Our starting design is a nanobody of 123 residues, modelled against a SET domain-containing protein-lysine N-methyltransferase from Nitrospinota, or possibly one domain of it.

The target sequence: MKLKEGDSLFDPMSRNNGEVTKIINHPNGKLVTIRWRVDDHLPHDTEHFYSKIVKSIKKGEIEHTPSSEN

The starting nanobody: QVKLEESGGGSVQAGGSLRLSCAASGHIDSNKIMGWFRQVPGKEREGVARIHIGDGRTWYADSVRDRFTISQDNAKNTVYLQMNSLKLEDTAIYYCTLWDSIFSVLFYEQGVWGQGTQVTVSS

Everything I say about structure and binding comes from computational prediction, with no laboratory measurement behind it. Numbering runs sequentially along each chain, without an antibody scheme.

The nanobody lays CDR3 across the target's strands, touching D11, N16, W36, H44, T46 and H48, and reaches the helix at K52 and I53. CDR1 and CDR2 gather around the target's M13 loop. Binder residues E44, R50, D55 and E109 form salt bridges to the target's K55, E61, R15 and K52, respectively. We compare each mutant with the best design so far, which I call the parent sequence.

## Mutant 1: position 107

Here is the binder carrying F to S at position 107, in CDR3, and it is predicted to far outperform the parent sequence. The phenylalanine rests against the target's T46 and H48, while serine hardly reaches them. Less contact is favored, so perhaps a bulky ring here hinders the seating of the loop. This becomes the parent sequence.

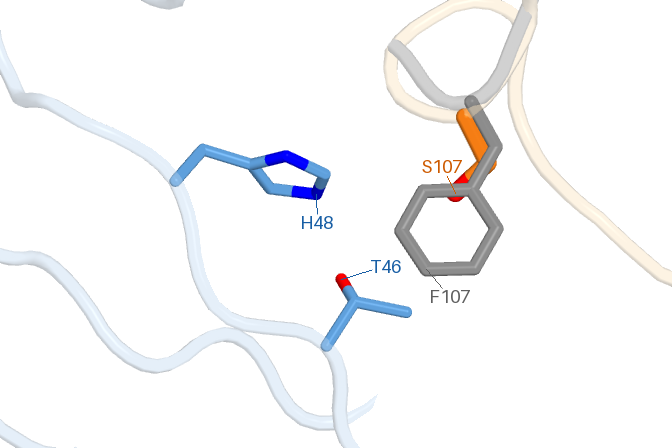
F to S at position 107 beside the target's T46 and H48, with the old side chain gray, the new one orange and target residues blue. Each close-up shows one of several predicted models, with close polar atoms joined by dashes; some don't hold up in repeat predictions, and the text doesn't count them.

## Mutant 2: position 106

Set L to E at position 106 against the parent sequence, and the parent has a large predicted advantage. This CDR3 leucine nestles among the target's W36, H48, K52, I53 and I62. Glutamate gains a salt bridge to K52 and a hydrogen bond to S56, but loses W36 and the backbone hydrogen bond to K52, and sits near the target's negative E61. The new bonds probably cannot repay the cost of putting a charge in a largely hydrophobic pocket.

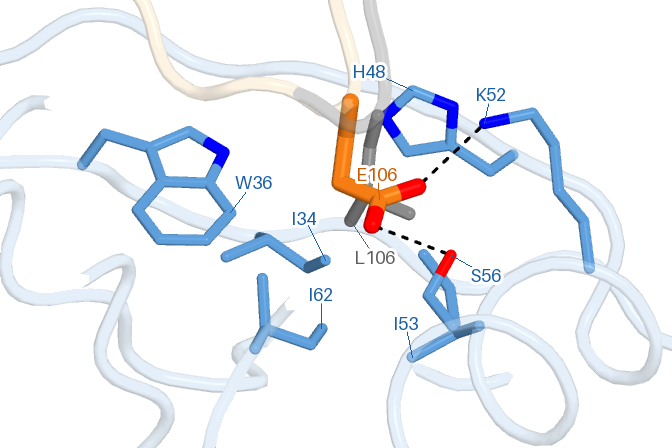
L to E at position 106 among the target's W36, H48, K52, I53, S56 and I62.

## Mutant 3: position 57

With R to N at position 57, in CDR2, the binder is expected to bind about the same. Arginine hydrogen bonds to the target backbone at P12 and M13 and lies against M13 and R15, whereas asparagine only grazes them. Losing those contacts may be offset by relieving the repulsion with R15. We keep arginine.

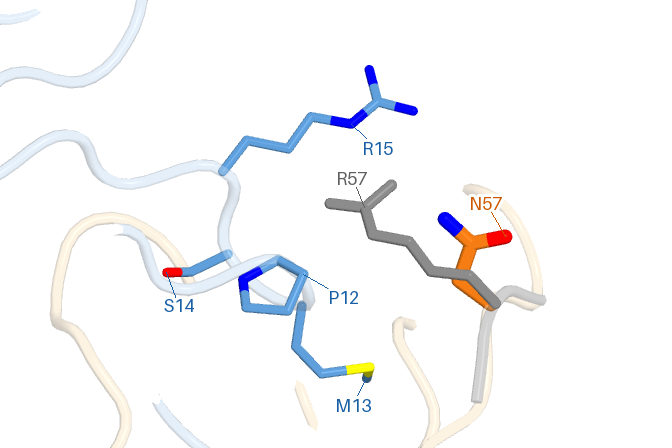
R to N at position 57 beside the target's P12, M13, S14 and R15.

## Mutant 4: position 33

The binder with I to Y at position 33 is a much weaker predicted hit than the parent sequence. Both side chains contact the target's M13 and S14 from CDR1, and tyrosine adds hydrogen bonds to their backbone. But the binder's R57 loses its hold on P12 and R15, and its S101 comes away from S14. The larger ring seems to crowd out its neighbors.

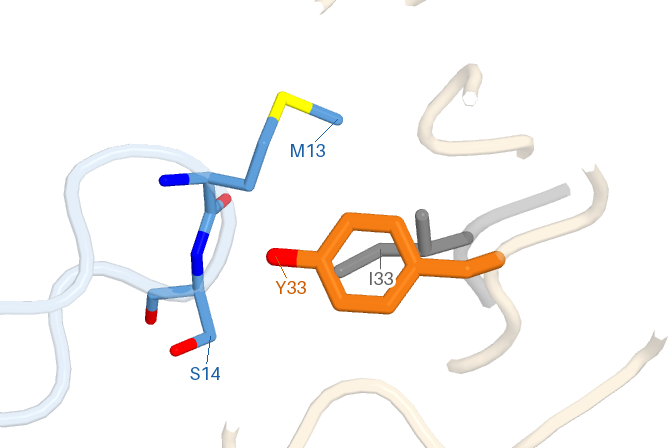
I to Y at position 33 against the target's M13 and S14.

## Mutant 5: position 58

In the mutant with T to N at position 58, predicted binding is about as strong as in the parent sequence. Either residue merely brushes the target's M13 from CDR2, so this polar swap has little to disturb. Threonine stays.

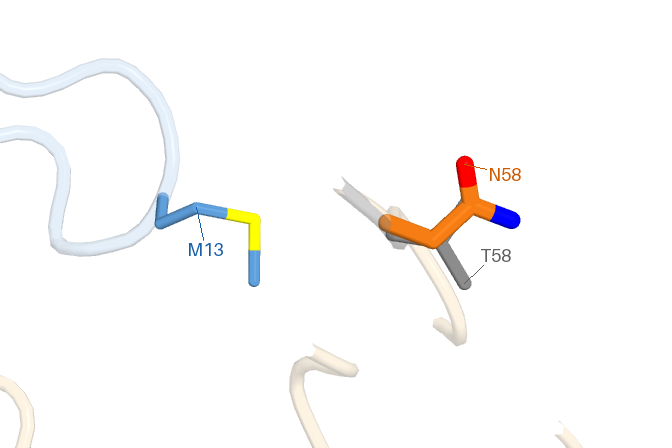
T to N at position 58 near the target's M13.

## Mutant 6: position 52

For modelled binding, H to R at position 52 is inconsequential. This CDR2 histidine scarcely meets the target's M13. Arginine reaches the M13 backbone and lies against the like-charged R15, but the binder's R57 gives up those same contacts, and its Y108 leaves the target's K52. One arginine appears simply to take over from another, and we keep histidine.

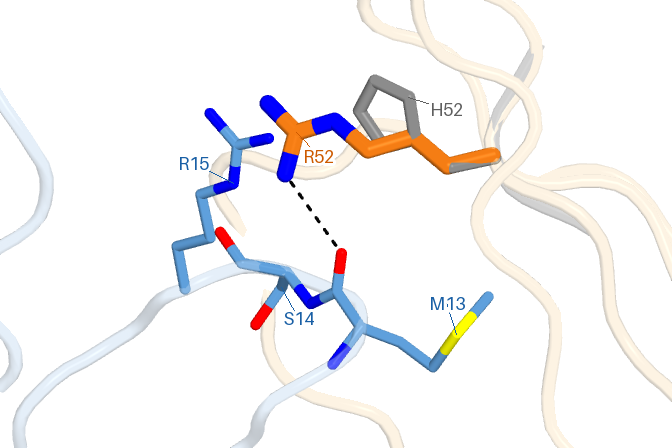
H to R at position 52 beside the target's M13, S14 and R15.

## Mutant 7: position 102

Now the binder carries I to T at position 102, in CDR3, and it roughly matches the parent sequence in predicted binding. Threonine preserves the backbone hydrogen bond to the target's N16 and the packing against H41, although the binder's Y108 loses the target's K52. A smaller, neutral branched residue seems to suffice, but we stay with isoleucine.

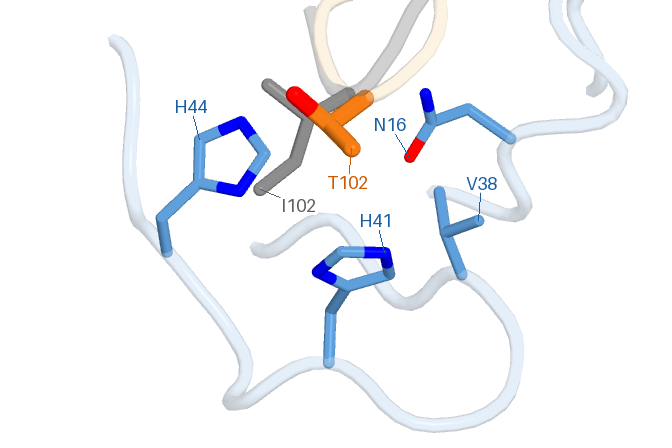
I to T at position 102 near the target's N16, V38, H41 and H44.

## Mutant 8: position 102

Between I to D at position 102 and the parent sequence, the prediction favors the parent by a wide margin. Aspartate keeps the backbone bond to the target's N16 but trades packing on H41 for a hydrogen bond. The binder's neighboring S101 also loses its backbone bond to N16. Since threonine is tolerated, the likely trouble is the charge, which is costly to take out of water.

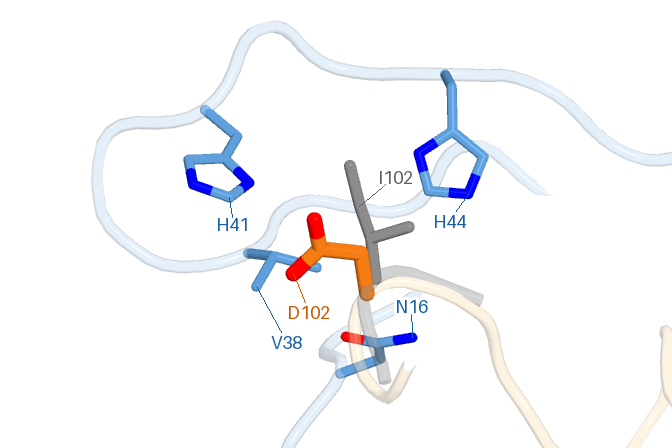
I to D at position 102 near the target's N16, V38, H41 and H44.

## Mutant 9: positions 57 and 107

With R to E at position 57 and S to H at position 107, the binder is expected to bind far worse. Glutamate forms a salt bridge with the target's R15 but abandons P12 and M13, while histidine leans on T46. In CDR3, S101, L106 and Y108 lose contacts with the target's N16, I62 and K52, respectively. A ring at 107 may again be a burden, but we cannot separate the two mutations.

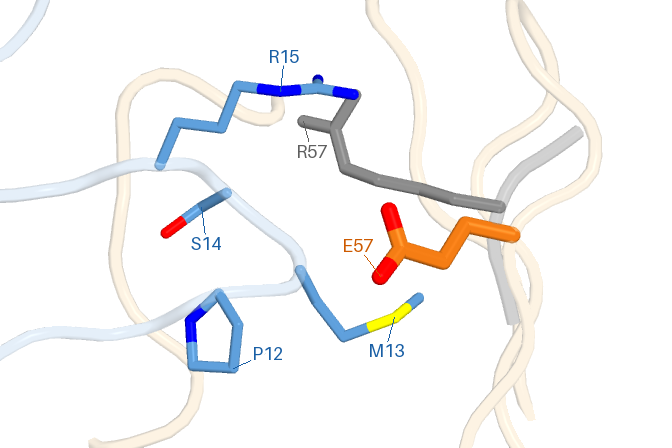
R to E at position 57 beside the target's P12, M13, S14 and R15.

## Mutant 10: positions 51 and 59

Combining I to W at position 51 with W to H at position 59, both in CDR2, gives a much weaker predicted hit. Position 51 stays marginal to the target's M13. Histidine at 59 retains contact with M13 and E61 and adds a hydrogen bond to the G60 backbone. The binder's R50 gains M13 but loses its salt bridge to E61, and V105 and Y108 lose packing too. Either mutation could be unsettling the surrounding interface.

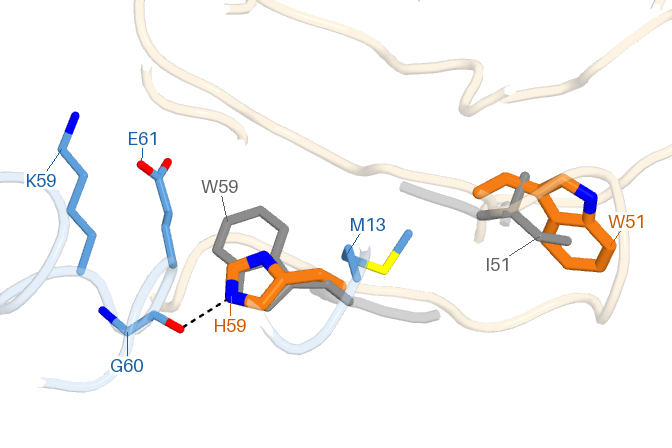
W to H at position 59 and I to W at position 51, with the target's M13, K59, G60 and E61.

## Mutant 11: position 109

In the mutant with E to R at position 109, computed binding is weaker than in the parent sequence. This CDR3 glutamate only skims the target's K52 in the parent, and arginine finds no lasting partner, though the binder's W59 gains contact with G60. Even at a distance, a negative charge plausibly suits that lysine better than a positive one.

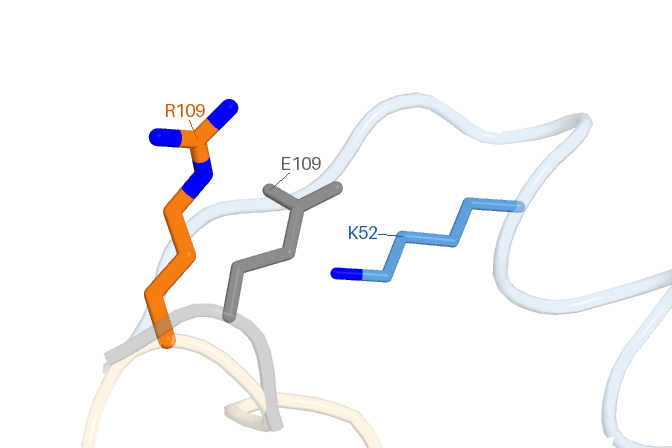
E to R at position 109 near the target's K52.

## Mutant 12: position 105

Changing V to I at position 105 makes little difference to predicted binding. Both residues hold the target's D11 through a backbone hydrogen bond and rest on I62, and isoleucine also reaches E61. There seems to be room for the extra carbon but no reward, so valine remains.

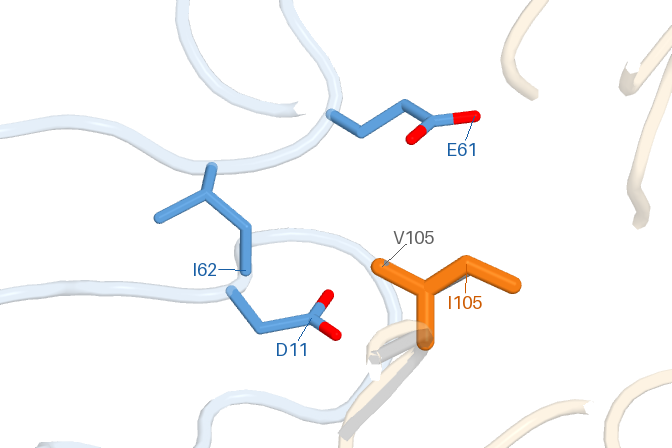
V to I at position 105 beside the target's D11, E61 and I62.

## Mutant 13: positions 102 and 106

This binder carries I to Y at position 102 and L to N at position 106, and is predicted to fall far short of the parent sequence. Tyrosine spreads over the target's V38, H41 and H44 and hydrogen bonds to H44. Asparagine bonds to S56, but of leucine's packing partners it keeps only I53. The binder's R57, F103 and Y108 also lose contacts. Given the glutamate result at 106, I suspect the loss of leucine, though this pair cannot prove it.

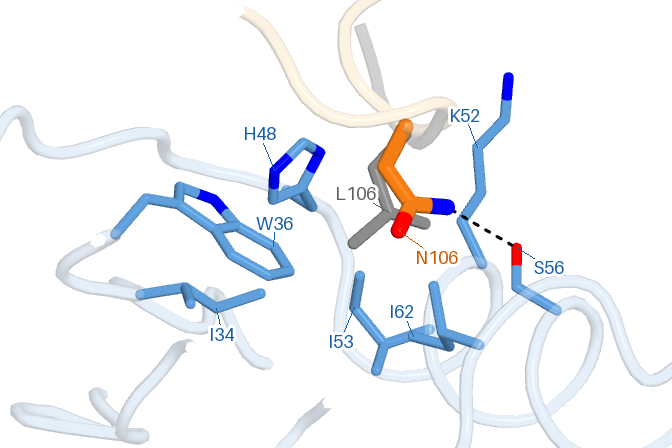
L to N at position 106 among the target's W36, H48, K52, I53, S56 and I62.

## Mutant 14: position 107

For S to Y at position 107 versus the parent sequence, the predicted advantage goes to the parent. Tyrosine presses on the target's T46, which serine hardly touches. As with phenylalanine, added contact comes with a poorer result, suggesting that this spot suits a small side chain.

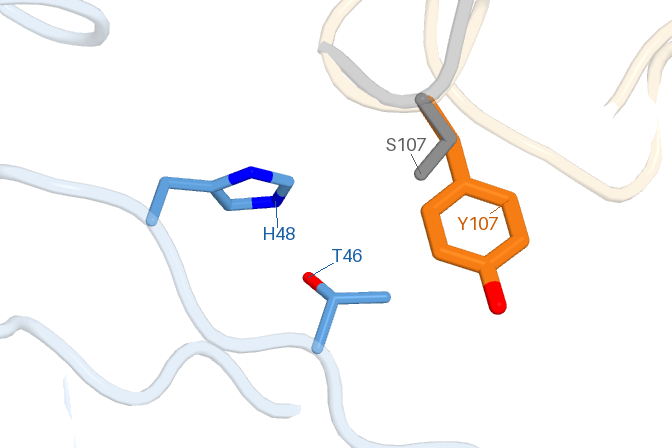
S to Y at position 107 beside the target's T46 and H48.

## Mutant 15: position 104

With S to T at position 104, in CDR3, the binder is expected to bind better. Threonine keeps serine's contacts with the target's D11 and W36 and adds N16, although the binder's F103 leaves H44. The extra methyl group probably fills a small gap against the strands. We adopt this as the parent sequence.

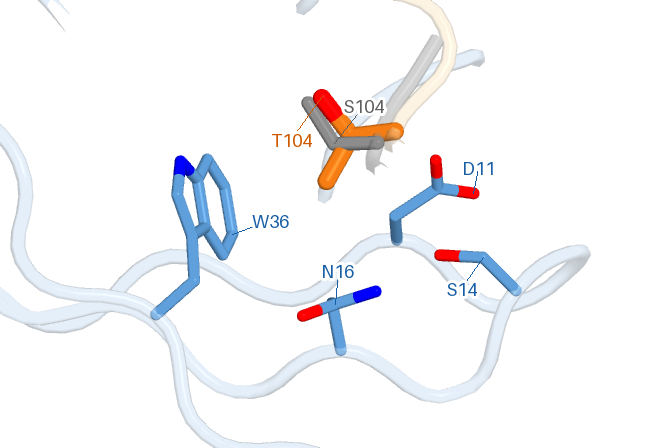
S to T at position 104 among the target's D11, S14, N16 and W36.

## Mutant 16: positions 99 and 102

The binder with W to V at position 99 and I to F at position 102 is a stronger predicted hit than the parent sequence. Neither residue at 99, in CDR3, makes lasting contact with the target. Phenylalanine keeps the backbone bond to N16 and packs against both H41 and H44, giving up a backbone bond to H44, while the binder's R50 loses its packing on the target's E61. The ring may suit those histidines, but valine could also be reshaping the loop, so neither earns the credit alone. Both carry forward.

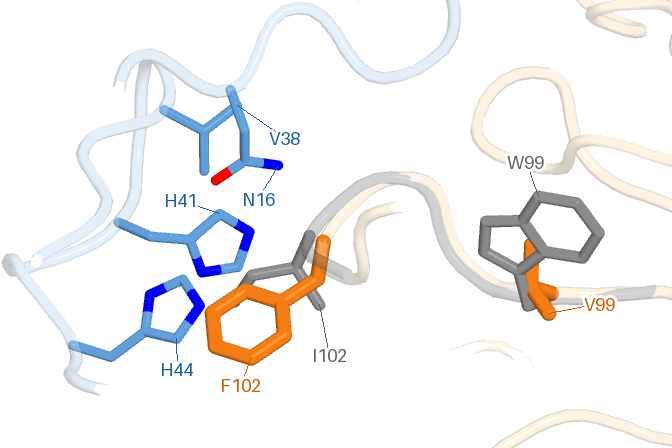
I to F at position 102 and W to V at position 99, with the target's N16, V38, H41 and H44.

## What the target wants

The best design overall carries V99, F102, T104 and S107. It is predicted to bind far better than the start, with a confidently modelled interface.

Its sequence: QVKLEESGGGSVQAGGSLRLSCAASGHIDSNKIMGWFRQVPGKEREGVARIHIGDGRTWYADSVRDRFTISQDNAKNTVYLQMNSLKLEDTAIYYCTLVDSFFTVLSYEQGVWGQGTQVTVSS

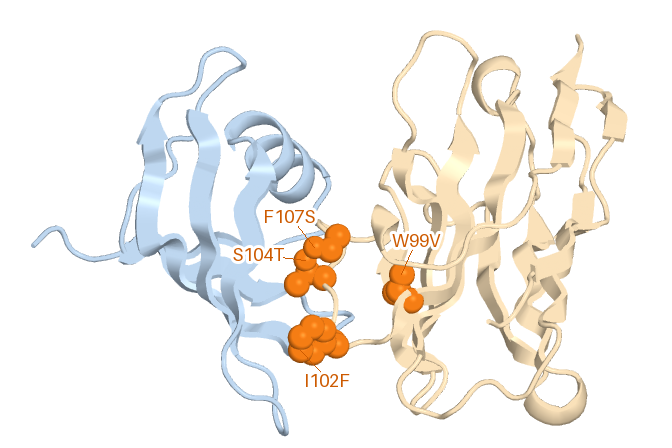
The whole final complex, with the target pale blue, the binder pale orange and side chains that differ from the start as orange spheres.

The predictions favor an interface carried by CDR3, whose backbone at 101, 102 and 105 bonds to the target's N16 and D11. They favor leucine at 106 against the target's I53 and I62, threonine at 104 against W36, and a small serine at 107. Position 102 does best with an uncharged residue beside the target's H41, while 105 accepts valine or isoleucine.

Around this core, they support keeping the binder's compact I33 on the target's M13 and S14, and its E109 near K52. The binder's R50 and W59 are worth retaining against the target's E61, although neither is tested alone. Positions 52, 57 and 58 allow some freedom.

They disfavor bulky rings at 33 and 107, negative charge at 102 and 106, and positive charge at 109. On this target, a new hydrogen bond or salt bridge is not expected to help when it costs existing packing or displaces a neighbor.